Q: The target is a Roadblock/LAMTOR2 domain-containing protein: MTMLSKPERLKSILQNLRISLPELRGAMVATTDGLPIAQAFSDNTDANRVAAMAATALGLGKRINDTLGTGSLNEMSVSGMDGQVFIYSVGAKGVLAVVAPAGTNLGLLHMEARDAAQAVASVL

The starting design is a 63-residue minibinder: MSEERREELQRILEAYEAHLDLNRGLYRYLKAAGADPELIDFARERIEDLEGKVADTKAMLAQ

Modelled complex:
């Protein structure tokens, strides 16, 4: 039996998320420093730019919560006309980004994405 | 250093440089917009941290 590497285990978690939410455009795990670790996107994606944008957004979200006294950041989202990006804090140094099209069942998305985030945290 | 480790360090450097470029652009935008000093400081602090990480990664590649 071949042991899966950390990136391979993370890729499997992302692929399972996409099986659960087949409409997803993709998902990525990165560090808070913007290092992409694993990804599962439907098309070519600039992993460094996505990781950088997700890490920066999470950092700003943490600053917002600190300033307004709303506690530790759990997740944040950016909504556009044609879809949404959800960015989850994963452990101390991890980031999970999930990209979904417009019309996605948001309740189901959050449930599946939070389960994926917990699985990612256990690998990191 | 093995070639595998050199390639990994190169990927790390490229990711840090992309992250640094993003935050430098954010900083310039915030300054031009006259944004609240706390937002400008957010971007500046990230730039300083990333510059350190880039320098450290380059030093590892030079060994």
């Amino acid at each position: 039996m071949t042991m899966l590497s950390k990136p391979e285990r993370l890729k499997s978690i992302l692929q399972n998320l996409r099986i659960s939410l087949p409409e997803l455009r993709g998902a990525m795990v990165a560090t808070t420093d913007g290092l992409p670790i694993a990804q599962a996107f439907s098309d070519n994606t600039d992993a460094n730019r996505v990781a950088a944008m997700a890490a920066t957004a999470l950092g700003l979200g943490k600053r917002i919560n600190d300033t307004l006294g709303t506690g530790s950041l759990n997740e944040m989202s950016v909504s556009g006309m044609d879809g949404q990006v959800f960015i989850y804090s994963v452990g101390a140094k991890g980031v999970l980004a999930v990209v979904a099209p417009a019309g996605t069942n948001l309740g189901l998305l959050h449930m599946e994405a939070r389960d994926a985030a917990q699985a990612v945290a256990s690998v990191l | 250093m093995s070639e595998e480790r050199r390639e990994e360090l190169q990927r790390i450097l490229e990711a840090y440089e992309a992250h640094l470029d993003l935050n430098r652009g954010l900083y310039r935008y915030l300054k031009a917009a006259g944004a609240d000093p706390e937002l400008i400081d957010f971007a500046r602090e990230r730039i300083e941290d990333l510059e350190g990480k880039v320098a450290d990664t380059k030093a590892m590649l030079a060994q």

What does the site look like?

A: Every structure and binding effect here is a model's prediction, with no assay behind it. The target offers a loop, T32 to P36, beside a helical surface running from N48 to T67. The binder's first helix lies against the loop and target A52, M53 and T56. Its second helix covers target G59, L60 and R63 and also reaches the loop's acidic D33.

Q: Binder E14, in the first helix, grazes target N48. Does E14A leave binding unchanged?

A: Yes, predicted binding is about the same. Alanine still grazes N48, though binder Y16 loses its packing against target L35. The glutamate seems to contribute little, and the parent sequence stays as it is.

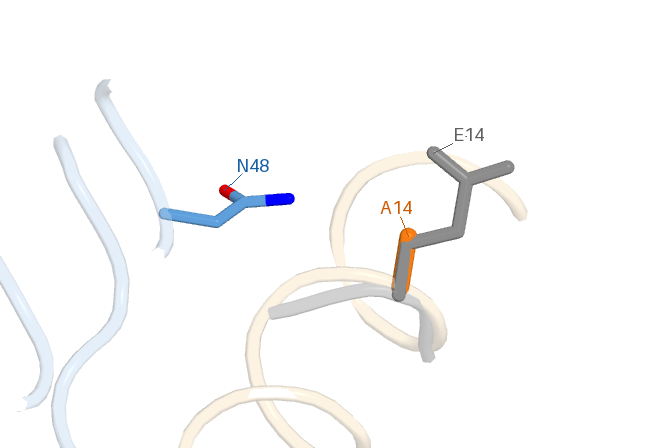
E14A beside target N48, with the old side chain gray, the new one orange and target residues blue. Each close-up shows one of several predicted models, with close polar atoms joined by dashes; a bond that most other predictions lack is treated as absent in the text.

Q: Binder A15, in the first helix, rests against target L35. Would you classify A15T as affinity-enhancing, affinity-reducing or neutral?

A: Affinity-reducing, by prediction, so it is dropped. The design cannot be placed reliably on the target. Threonine's branched, polar side chain may fit poorly against the leucine.

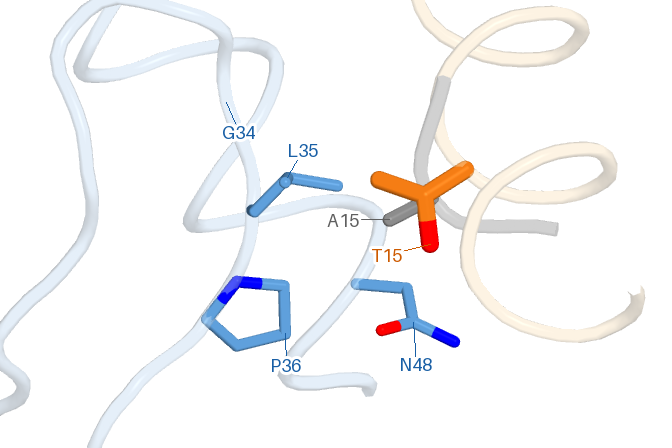
A15T with target G34, L35, P36 and N48.

Q: A turn away, binder I12 also leans on target L35, as A15 does. With I12V and A15S together, is binding increased, decreased or unchanged?

A: Decreased, in the model, and neither is kept. Again there is no dependable bound structure. A shorter side chain and an added hydroxyl could both erode the nonpolar contact with L35, but their effects cannot be separated.

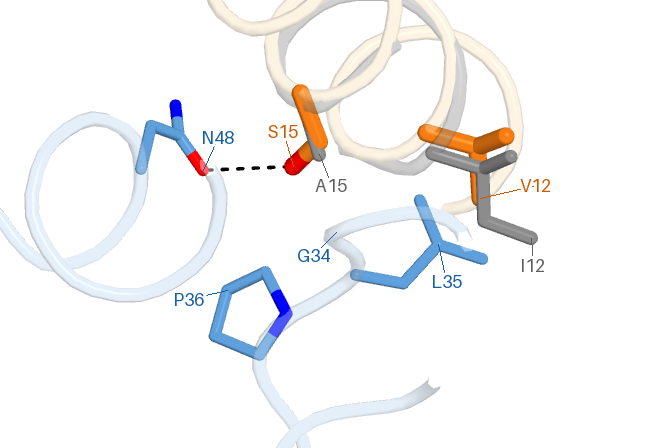
I12V and A15S with target G34, L35, P36 and N48.

Q: Binder H19, in the first helix, lies against target D33 and A52 and hydrogen-bonds to T56 and the D33 backbone. Tell me what H19E does to affinity.

A: It lowers predicted affinity, so H19 stays. The binding arrangement becomes uncertain. One plausible cause is repulsion between the new glutamate and target D33.

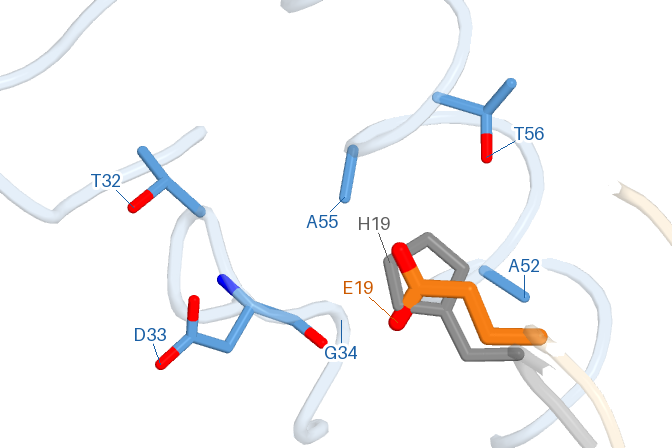
H19E among target T32, D33, G34, A52 and T56.

Q: Binder Y16, in the same helix, contacts target D33 and L35. Would Y16F be a stronger or a weaker candidate?

A: Neither; it seems equivalent in the predictions and is not adopted. Phenylalanine only brushes D33, suggesting that the tyrosine's hydroxyl and closer packing matter little.

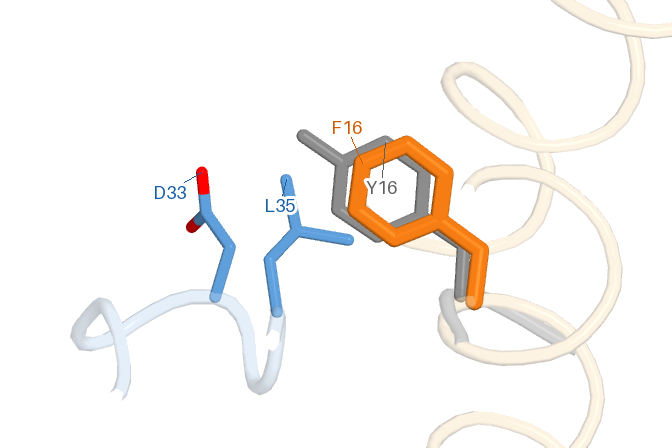
Y16F beside target D33 and L35.

Q: Binder A18, in the first helix, skims target N48 and A52, while the backbone of binder E38, in the second, hydrogen-bonds to target R63. Does A18T with E38V leave binding unchanged?

A: No, predicted binding goes up, and both mutations enter the parent sequence. T18 settles against target N48 and R49. V38 keeps the backbone bond and adds packing against R63. A closer fit at either position could explain the gain.

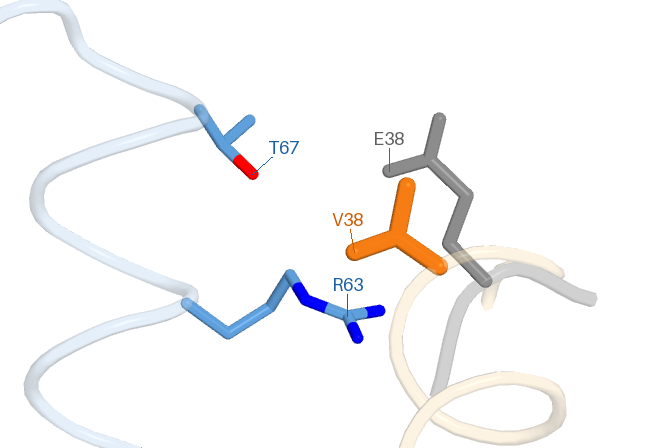
E38V with target R63 and T67.

Q: Binder D49, in the second helix, sits near target D33, another negative charge. Is D49S affinity-enhancing, affinity-reducing or neutral?

A: Neutral, as computed, so D49 stays. Serine makes no lasting contact with the target. Removing the likely repulsion is apparently not enough in this design.

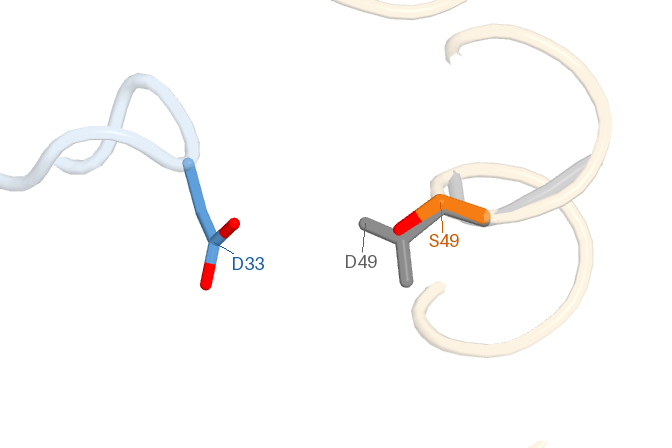
D49S beside target D33.

Q: In this parent sequence, binder H19 hydrogen-bonds to target T56 and the D33 backbone, and lies against D33, G34 and A52. How would you classify the effect of H19A on binding?

A: Increased, according to the model, and A19 is carried forward. Alanine only lightly touches D33 and A52, while binder R46 gains a hydrogen bond to the backbone of target T32. The small side chain may give that arginine room to reach the loop. Glutamate, being larger and acidic, would presumably offer no such relief.

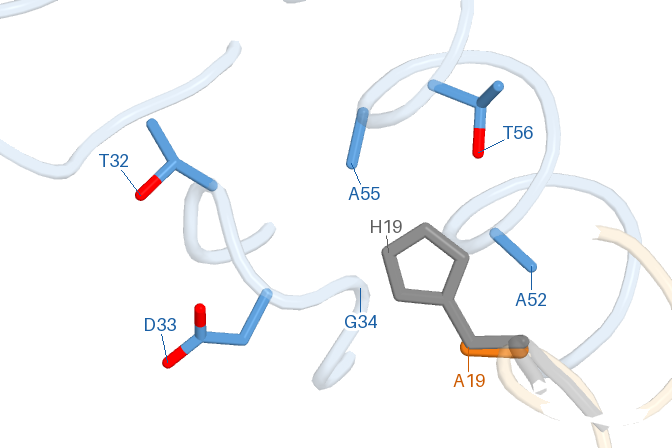
H19A among target T32, D33, G34, A52 and T56.

Q: Binder I12 rests on target L35. What does I12L do to affinity?

A: It lowers predicted affinity sharply, so I12 stays. Leucine still meets L35, and binder Y16 even gains packing there, so the contacts do not explain the loss. Isoleucine's particular shape may matter.

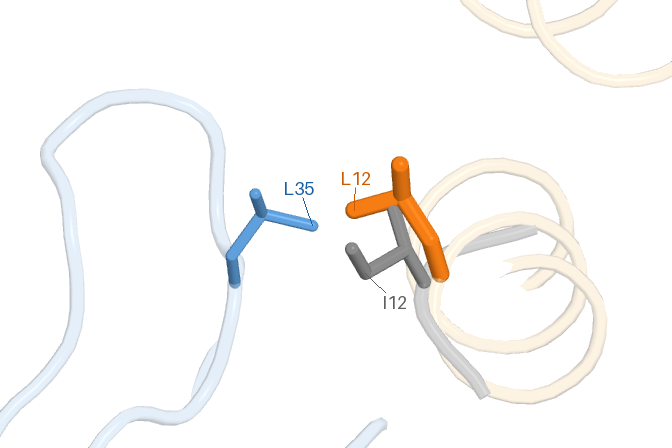
I12L beside target L35.

Q: Binder R46, in the second helix, has that hydrogen bond to the target T32 backbone. Would R46I make a stronger or a weaker candidate?

A: Much weaker, the prediction suggests, and it is set aside. Isoleucine's side chain cannot donate a hydrogen bond and merely grazes target T56. Binder A15 also loses its packing with target L35, and binder L22 with target A52. The arginine may help seat both helices.

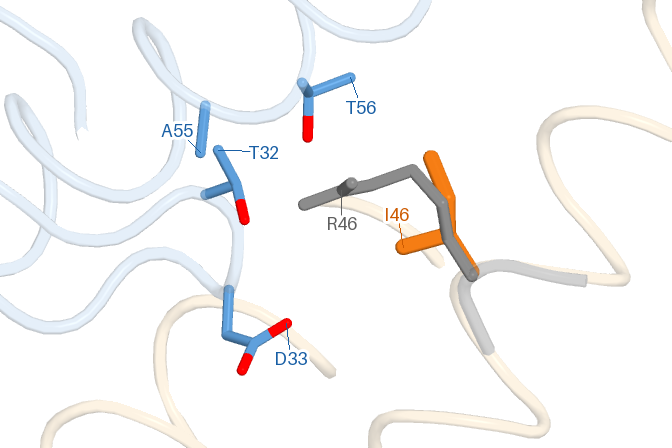
R46I with target T32, D33, A55 and T56.

Q: In the first helix, binder I12 meets target L35, and binder L26 just reaches target T56. Does I12M with L26T leave binding unchanged?

A: No, modelled binding falls steeply, and neither is kept. Methionine still lies against L35, while T26 has no stable target contact. This fits a preference for isoleucine's shape at position 12, though threonine, a poorer helix former than leucine, could also be responsible.

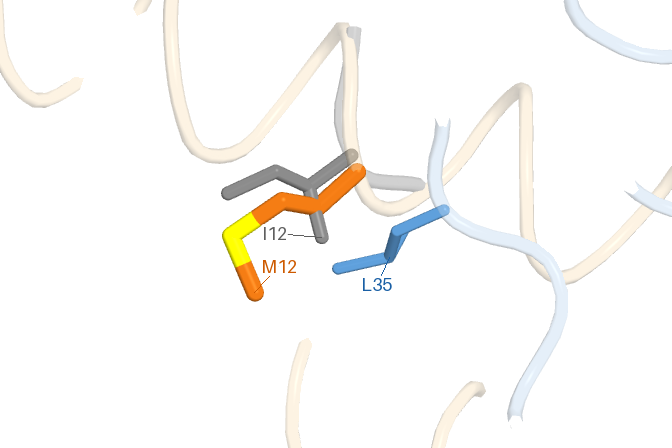
I12M beside target L35.

Q: Binder L39, in the second helix, makes glancing contact with target L60. Classify L39A as affinity-enhancing, affinity-reducing or neutral.

A: Neutral, in the predictions, leaving the parent sequence as it is. Alanine has no persistent contact with the target, so this position is probably peripheral.

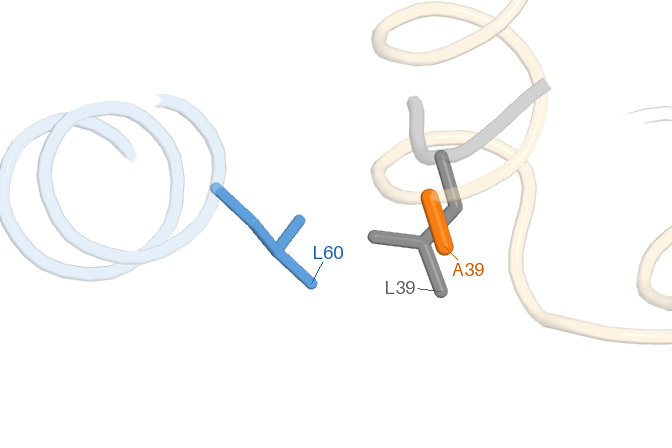
L39A beside target L60.

Q: In the second helix, binder E45 forms a salt bridge with target R63, and binder R46 bonds to the target T32 backbone. With E45D and R46L, is binding increased, decreased or unchanged?

A: Greatly decreased, as modelled, so both are dropped. D45 keeps the salt bridge, but L46 only skims target T56, and binder L22 loses its packing with target A52. The resemblance to R46I points to the missing arginine, without ruling out a cost from the shorter acid.

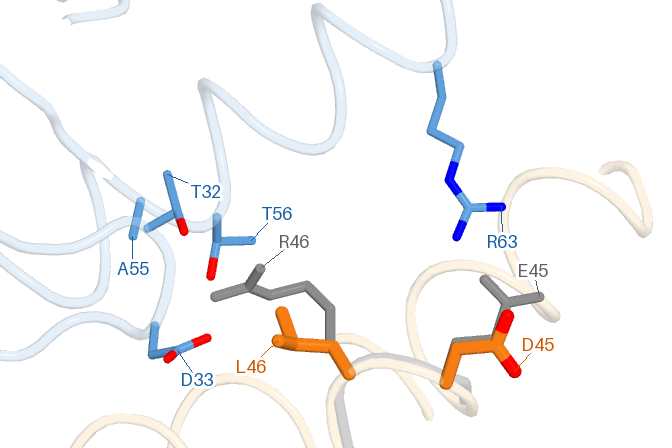
E45D and R46L with target T32, D33, T56 and R63.

Q: Binder E14 brushes target N48, and binder T18 sits against target N48 and R49. Tell me what E14Q with T18F does to affinity.

A: The pair lowers computed affinity and is not kept. Q14 still brushes N48, while F18 contacts N48 but loses R49. Since position 14 tolerates alanine, the bulky ring at 18 is the likelier cause, though it is not tested alone.

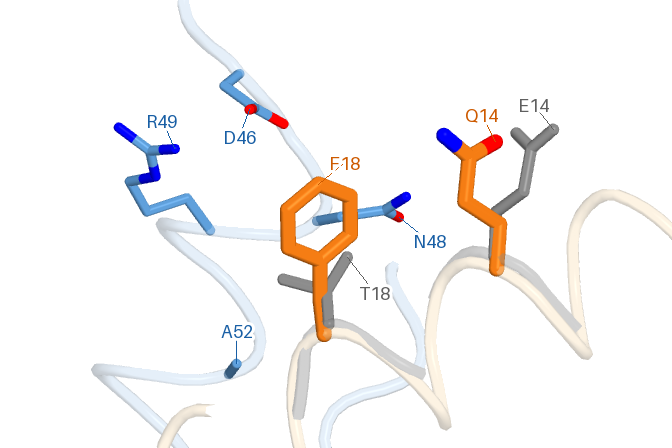
E14Q and T18F with target D46, N48, R49 and A52.

Q: Binder Y16 now only grazes target D33 and L35, while binder F42, in the second helix, spans target T56, G59, L60 and R63. Would Y16R with F42W be a stronger or a weaker candidate?

A: Weaker, it seems from the model, so neither is adopted. R16 grazes D33, and W42 keeps only G59 and L60. Binder E45 loses its salt bridge to target R63, and binder A15 shifts from target L35 to P36. The larger ring may displace the binder, though the new arginine could contribute.

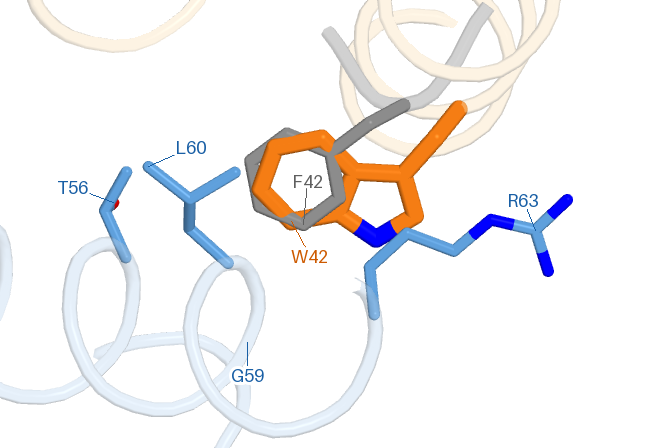
F42W with target T56, G59, L60 and R63.

Q: Binder E14 still lightly touches target N48, and binder D49 remains near the like charge of target D33. Does combining E14A and D49S leave binding unchanged?

A: No, predicted binding goes up, and both are kept. A14 grazes N48, S49 grazes D33, and binder L50 now rests against D33. Less negative charge may let the second helix settle closer to the loop. Each mutation alone is predicted neutral in an earlier parent sequence, so the gain may depend on their pairing or on intervening changes such as H19A.

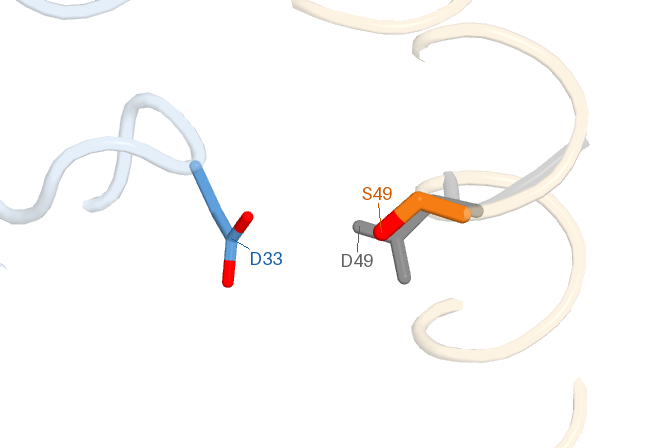
D49S next to target D33.

Q: Which design comes out best overall?

A: The one carrying E14A, A18T, H19A, E38V and D49S. It is predicted to bind far better than the start, with a confidently modelled interface: MSEERREELQRILAAYETALDLNRGLYRYLKAAGADPVLIDFARERIESLEGKVADTKAMLAQ

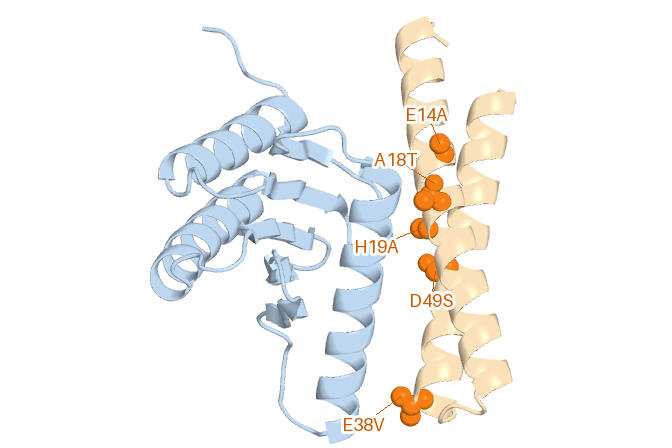
The whole final complex, with the target pale blue, the binder pale orange and side chains that differ from the start as orange spheres.

Q: What does this target want from a binder?

A: On the binder's first helix, the predictions favor isoleucine at 12 and alanine at 15 against target L35, and a small residue at 19. The best design also sets T18 against target N48 and R49, and L22 across target A52, M53 and T56, with binder N23 hydrogen-bonding to that threonine.

On the second helix, they favor arginine at 46 for the target T32 backbone, and probably phenylalanine at 42 for the surface around target G59. Binder V38 and E45 engage target R63, while binder L50 and K53 meet target D33 through packing and a salt bridge, with an uncharged S49 alongside. Binder L22, N23, L50 and K53 are never varied, so their roles rest on modelled contacts alone.

The predictions argue against an acid at 19, a hydrophobic replacement for R46, and even conservative mutations at 12 or 15. Less certainly, they also disfavor a ring at 18 or a larger one at 42.